Student: The target is prostate and testis expressed protein 4, from the rodent group Hystricomorpha, possibly just one domain of it. Its site lies mostly on beta strands.

Target sequence: MGVLAQVRHKQGLDKKGSEKIHTSEHPVKKMYTLLLLSFSLLGLREVRSLRCNTCIYSQQSRCMQGEGFCLAKNDEACATIYYYKSNEHLYSTHMCKYRCKEEHGRRGDLMRVTMCCYKNLCNIA

Starting minibinder: QVVKFVITVDDNGDGTEVVLVIDPDGPPDPDEILRVIEKVLRYAVNLSPKGFRSVMSTLHAIIQALFNSKNPDGRELAHEIKQLIDEVMFDDD

How do they meet?

Tutor: Mainly through the binder's second and third helices, which face a mix of hydrophobic and charged side chains. None of these binders has been made or assayed; structures and outcomes alike are computed.

Student: What does F67V/F90M/D93E do in the first round?

Tutor: Predicted affinity is far lower, so the start remains the current lead. Binder Phe67 originally rests against target Ile56, and binder Phe90 against target Tyr83, Leu110, Met111 and Arg112, while binder Asp93 has no stable partner. The variant cannot be placed reliably. Losing the aromatic rings probably costs hydrophobic packing, but no change is isolated.

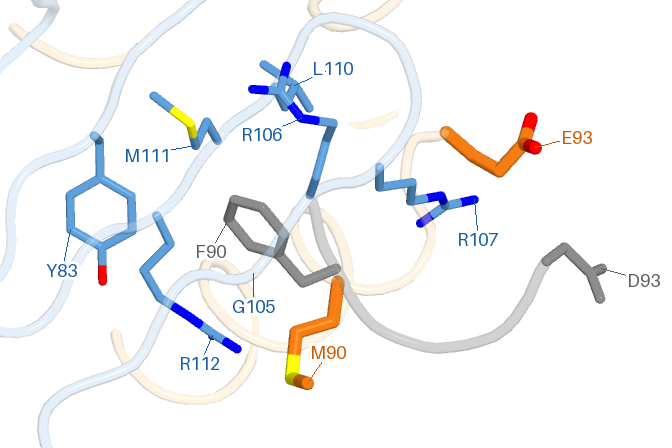
F90M and D93E overlaid on the earlier pose near target Tyr83, Leu110, Met111 and Arg112, with old side chains gray, new ones orange and target residues blue. Throughout, dashed lines are the polar contacts of just the one model drawn; the discussion ignores those that don't recur across predictions.

Student: And R53Q/D91N?

Tutor: It is inferior by the score, with an uncertain pose. In the current lead, Arg53 on the binder's second helix forms a salt bridge with target Glu88, hydrogen-bonds to the target's His89 backbone and lies against its Gln59 and Leu90. Binder Asp91 uses its backbone to bond to target Arg107. Asparagine could do likewise, so I suspect the lost arginine.

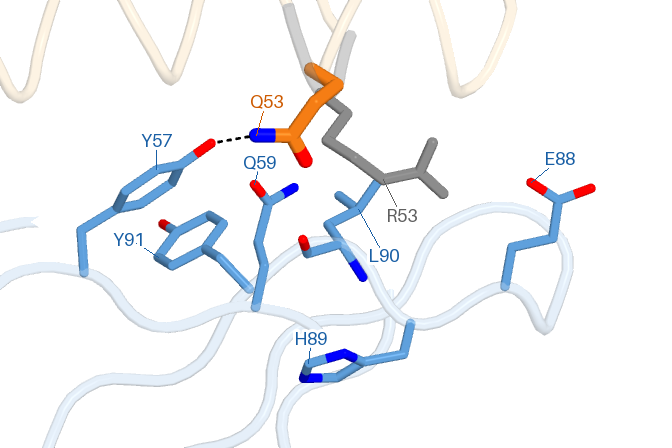
R53Q with target Gln59, Glu88, His89 and Leu90.

Student: How does A61S/D86Q fare?

Tutor: Predicted affinity is about the same, and the current lead stays. Binder Ala61's backbone bond to target Gln65 disappears, as does binder Asp86's salt bridge to target Arg112. The pose moves, and binder Gln64 leaves target Ile56. Binder Asp92 now pairs with target Arg112, which may compensate.

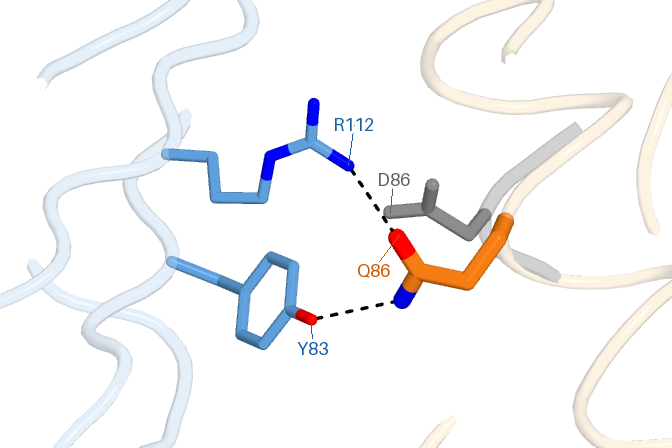
D86Q with target Tyr83 and Arg112.

Student: What about D93N alone?

Tutor: It is superior by the score and becomes the current lead. Neither residue at this end of the binder holds a lasting target contact, though binder Asp86 gains a hydrogen bond to target Tyr83. Removing a charge from the acidic tail may help indirectly.

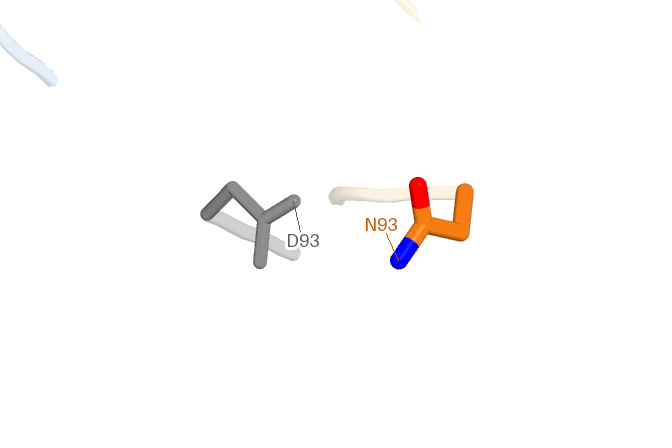
D93N, with the old binder overlaid on the new pose and no target residue near enough to draw.

Student: What happens with V45K?

Tutor: It is predicted to destabilize the complex and is dropped. This position on the binder's first helix keeps its backbone hydrogen bond to target Lys85, and the lysine adds packing against target Leu110. Those contacts don't explain the loss, though a positive charge near the target's lysine may be unfavorable.

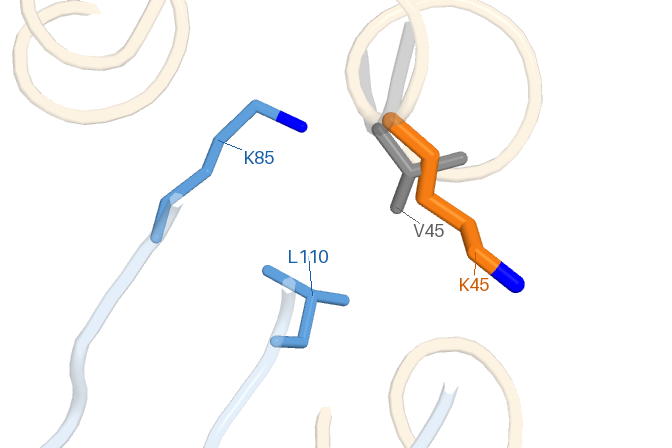
V45K with target Lys85 and Leu110.

Student: And F52H/I63V?

Tutor: That pair is far inferior by the score, and no dependable pose emerges. On the binder's second helix, Phe52 normally nestles against target Lys85, Leu90 and Leu110, while binder Ile63 meets target Ile56. Histidine is more polar and valine shorter, so either could weaken that hydrophobic fit.

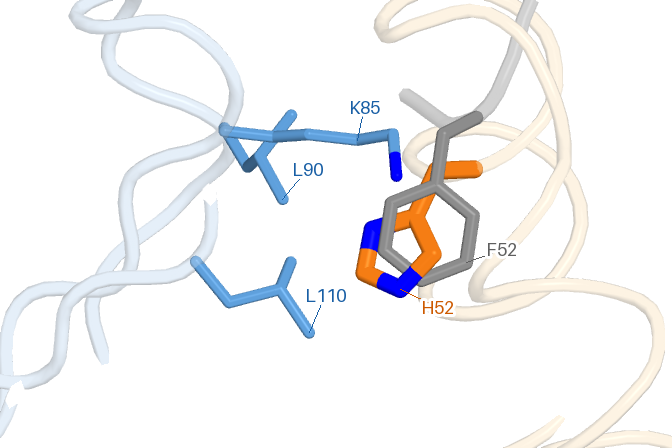
F52H with target Lys85, Leu90 and Leu110.

Student: What does R53Q do by itself?

Tutor: Predicted affinity is much lower, and the binder's placement becomes uncertain. Binder Arg53 here bonds to the backbones of target His89 and Leu90 while pairing with target Glu88. Glutamine is neutral and shorter, so it probably cannot serve all these partners. This time the loss belongs to one change.

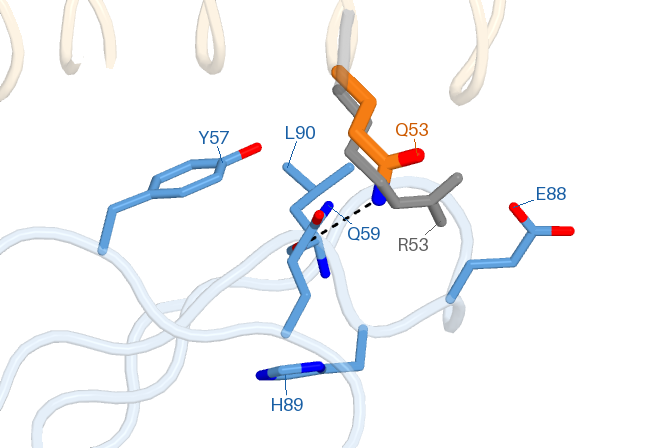
R53Q beside target Glu88, His89 and Leu90.

Student: How about N46D/D86E?

Tutor: Predicted affinity is higher, and both changes carry forward. Binder position 46 has no persistent contact either way. On the third helix, binder Glu86 keeps the aspartate's hydrogen bond to target Tyr83, adds packing against it and forms a salt bridge with target Arg112. The extra methylene plausibly supplies the reach, although the pose also moves and neither change is isolated.

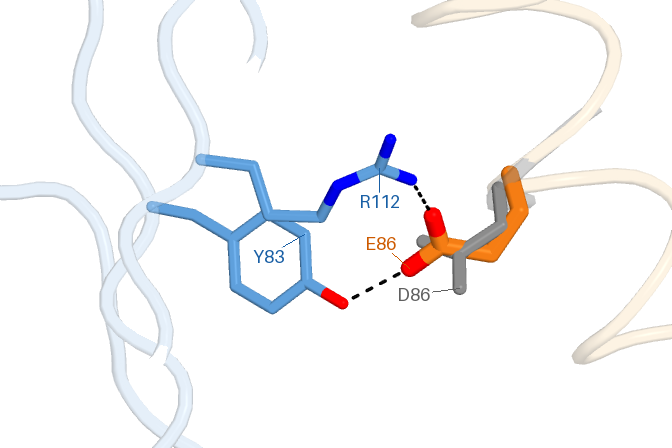
D86E with target Tyr83 and Arg112.

Student: And R53Q on this new lead?

Tutor: It is predicted to destabilize the complex greatly. Binder Arg53's salt bridge and bonds to the target backbone give way to an unresolved pose. Apparently the contacts at binder Glu86 cannot substitute for them.

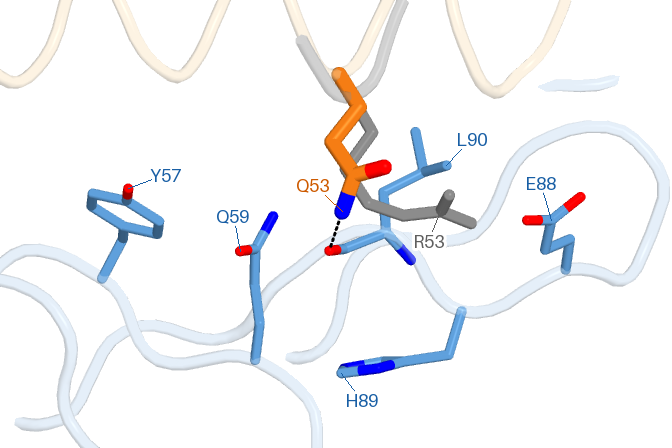
R53Q among target Gln59, Glu88, His89 and Leu90.

Student: What comes of F90L?

Tutor: By the score it is far inferior, without a trustworthy pose. Binder Phe90, on the third helix, sits among target Tyr83, Leu110, Met111 and Arg112. Leucine is hydrophobic too, so this patch seems to need the size or flat face of the ring. That also fits the earlier round containing methionine here.

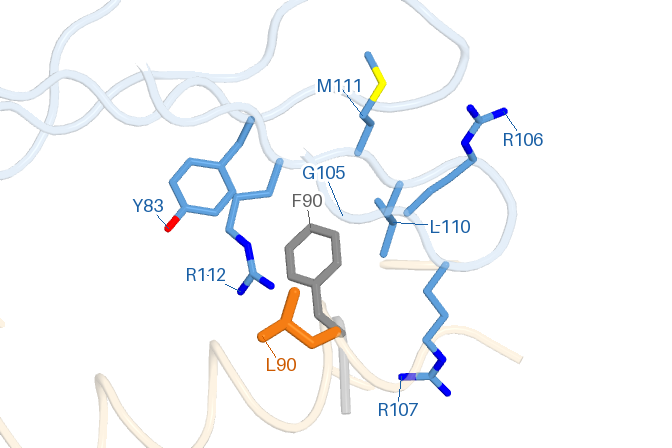
F90L overlaid on the earlier pose, with target Tyr83, Leu110, Met111 and Arg112.

Student: How does V45K do on the current lead?

Tutor: Predicted affinity is again lower. The backbone bond to target Lys85 survives, but the binder shifts and its new lysine lies near target Arg107. Repulsion is a reasonable inference, and a positively charged neighborhood would fit both lysine rounds.

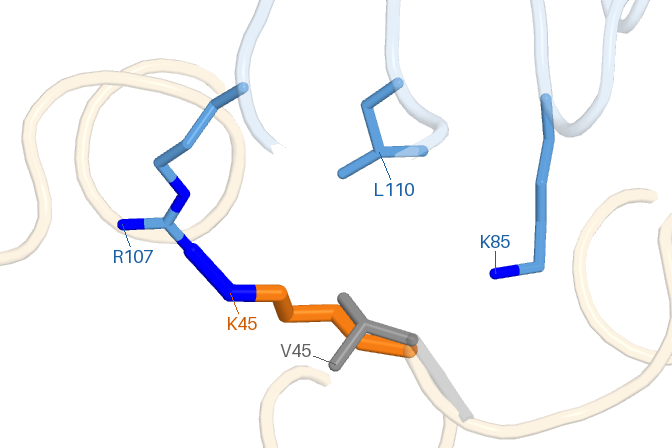
V45K with target Lys85, Arg107 and Leu110.

Student: What about Y43K/G51P/Q64N?

Tutor: Together they are predicted to stabilize the complex, and all join the current lead. Binder Gln64 only leans on target Ile56; in an adjusted pose, Asn64 keeps that contact and also packs against and hydrogen-bonds to target Gln65. The shorter amide may fit better. Binder positions 43 and 51 have no regular partners before or after, but proline might stiffen the start of the second helix, so the credit stays open.

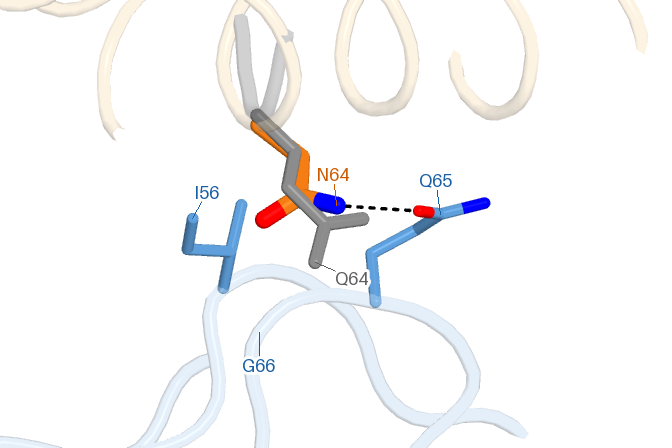
Q64N with target Ile56, Gln65 and Gly66.

Student: And L47S/I63K/E86Q?

Tutor: Predicted affinity is far lower, and the model cannot settle on a pose. Beforehand, the backbone of binder loop residue Leu47 bonds to target Lys85, binder Ile63 grazes target Ile56, and binder Glu86 engages target Tyr83 and Arg112. Glutamine cannot keep the salt bridge, lysine brings charge to a hydrophobic spot, and serine removes bulk. Any of these could contribute.

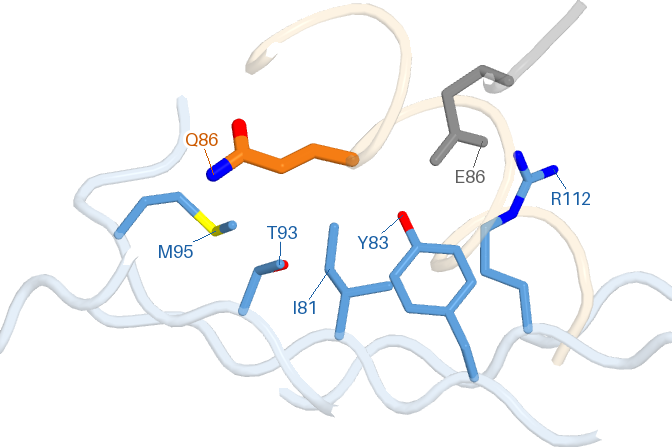
E86Q overlaid on the earlier pose, with target Tyr83 and Arg112.

Student: What does I63L do?

Tutor: It proves much inferior by the score. Leucine packs against target Ile56, which isoleucine only brushes, while binder Arg53 loses its bond to the target's Leu90 backbone. The different branching may nudge the helix that carries both binder residues, though the contacts hardly explain so large a loss.

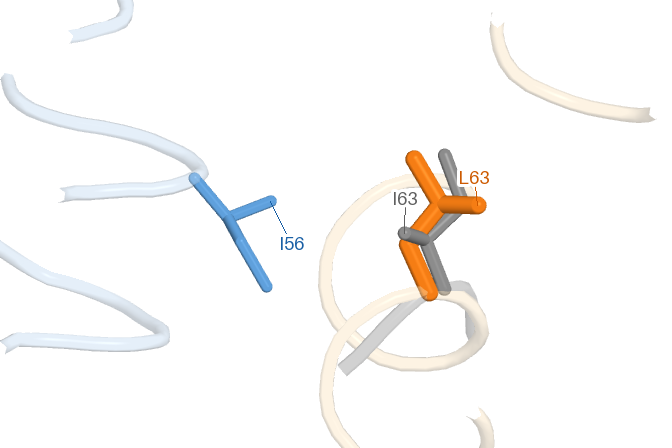
I63L with target Ile56.

Student: And L66Y?

Tutor: This one is superior by the score and is kept. Neither side chain at this second-helix position of the binder consistently touches the target, so the contacts leave the gain unexplained.

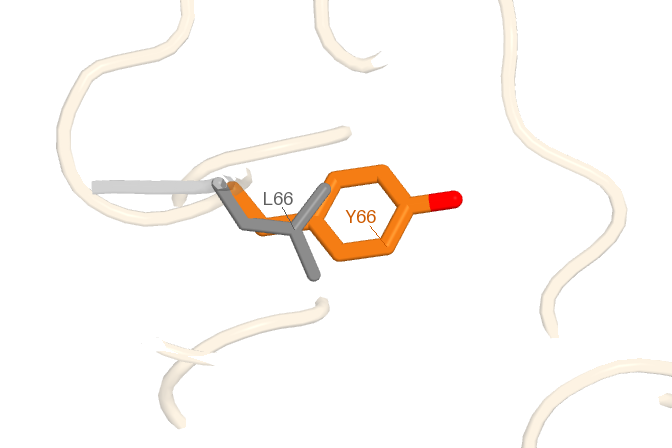
L66Y, with no target residue close enough to show.

Student: What happens with V3Q?

Tutor: Predicted affinity is essentially unchanged, so the current lead stands. The position lies on the binder's first strand, where neither valine nor glutamine engages the target steadily.

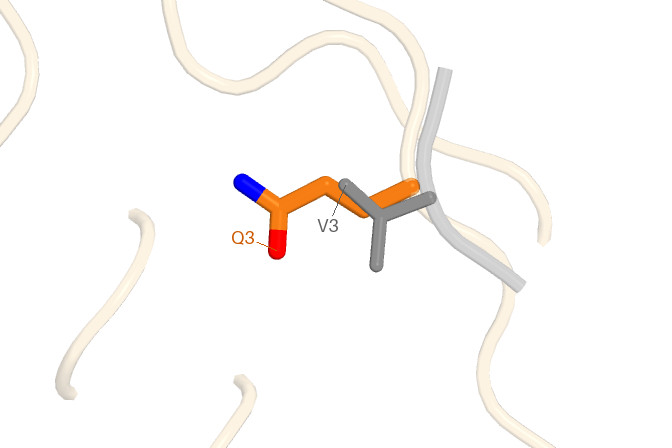
V3Q, with no target residue within drawing range.

Student: How does R53Q/D91V/D92E turn out?

Tutor: It is predicted to destabilize the complex severely. Binder Gln53 keeps packing and hydrogen bonding with target Leu90, but loses arginine's contacts with target Tyr57, Gln59, Glu88 and His89. In the binder's tail, Val91 skims target Arg107 as aspartate does, and Glu92 now skims it too. Binder Pro49 also leaves target Lys85, and binder Asn64 and Met89 lose hydrogen bonds to target Gln65 and Arg107, respectively. Earlier rounds make R53Q the likely cause.

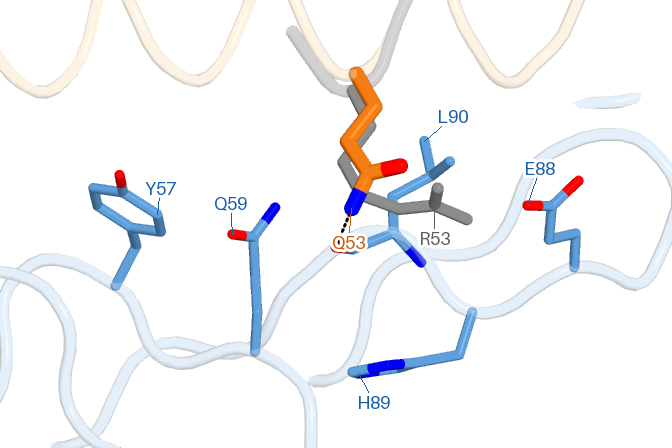
R53Q with target Tyr57, Gln59, Glu88, His89 and Leu90.

Student: And R53Q without those tail changes?

Tutor: Predicted affinity is still far lower, now with no reliable placement. Removing binder Arg53, with its salt bridge and hydrogen bonds, is enough for a large loss in this background too.

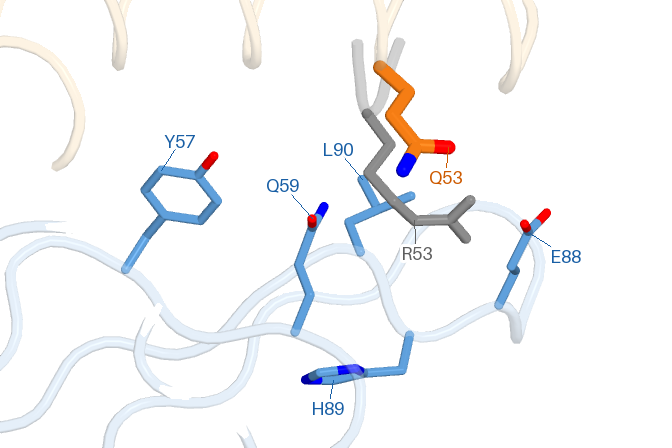
R53Q near target Tyr57, Glu88, His89 and Leu90.

Student: Which design is best overall?

Tutor: The one carrying Y43K/N46D/G51P/Q64N/L66Y/D86E/D93N. It is far superior to the start by the score, and its interface is confidently predicted.

Final sequence: QVVKFVITVDDNGDGTEVVLVIDPDGPPDPDEILRVIEKVLRKAVDLSPKPFRSVMSTLHAIINAYFNSKNPDGRELAHEIKQLIEEVMFDDN

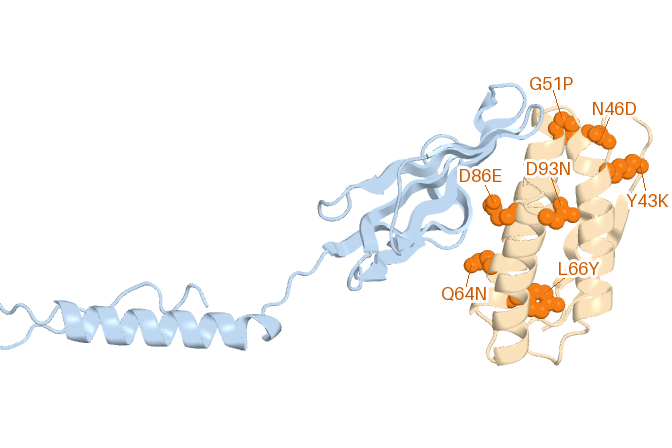
The whole final complex, with the target pale blue, the binder pale orange and side chains that differ from the start as orange spheres.

Student: So what does this target want from a binder?

Tutor: The predictions favor arginine at binder position 53, reaching target Glu88 and the neighboring backbone, and phenylalanine at binder position 90, against target Tyr83 and Leu110 through Arg112. From grouped changes, they more tentatively favor binder Glu86 for target Tyr83 and Arg112, binder Asn64 for target Gln65, and binder Phe52 and Phe67 for hydrophobic packing. Binder Met56, Ser57 and His60 cover the target's Ile56, Tyr57 and Tyr91 patch, but are never varied.

On the binder, the predictions also prefer Tyr66 and Asn93, despite their lack of steady contacts. They disfavor lysine at 45, near the target's positive charges, and even the conservative swap to leucine at 63. Above all, they argue against giving up the long, charged side chain at 53 or the aromatic ring at 90.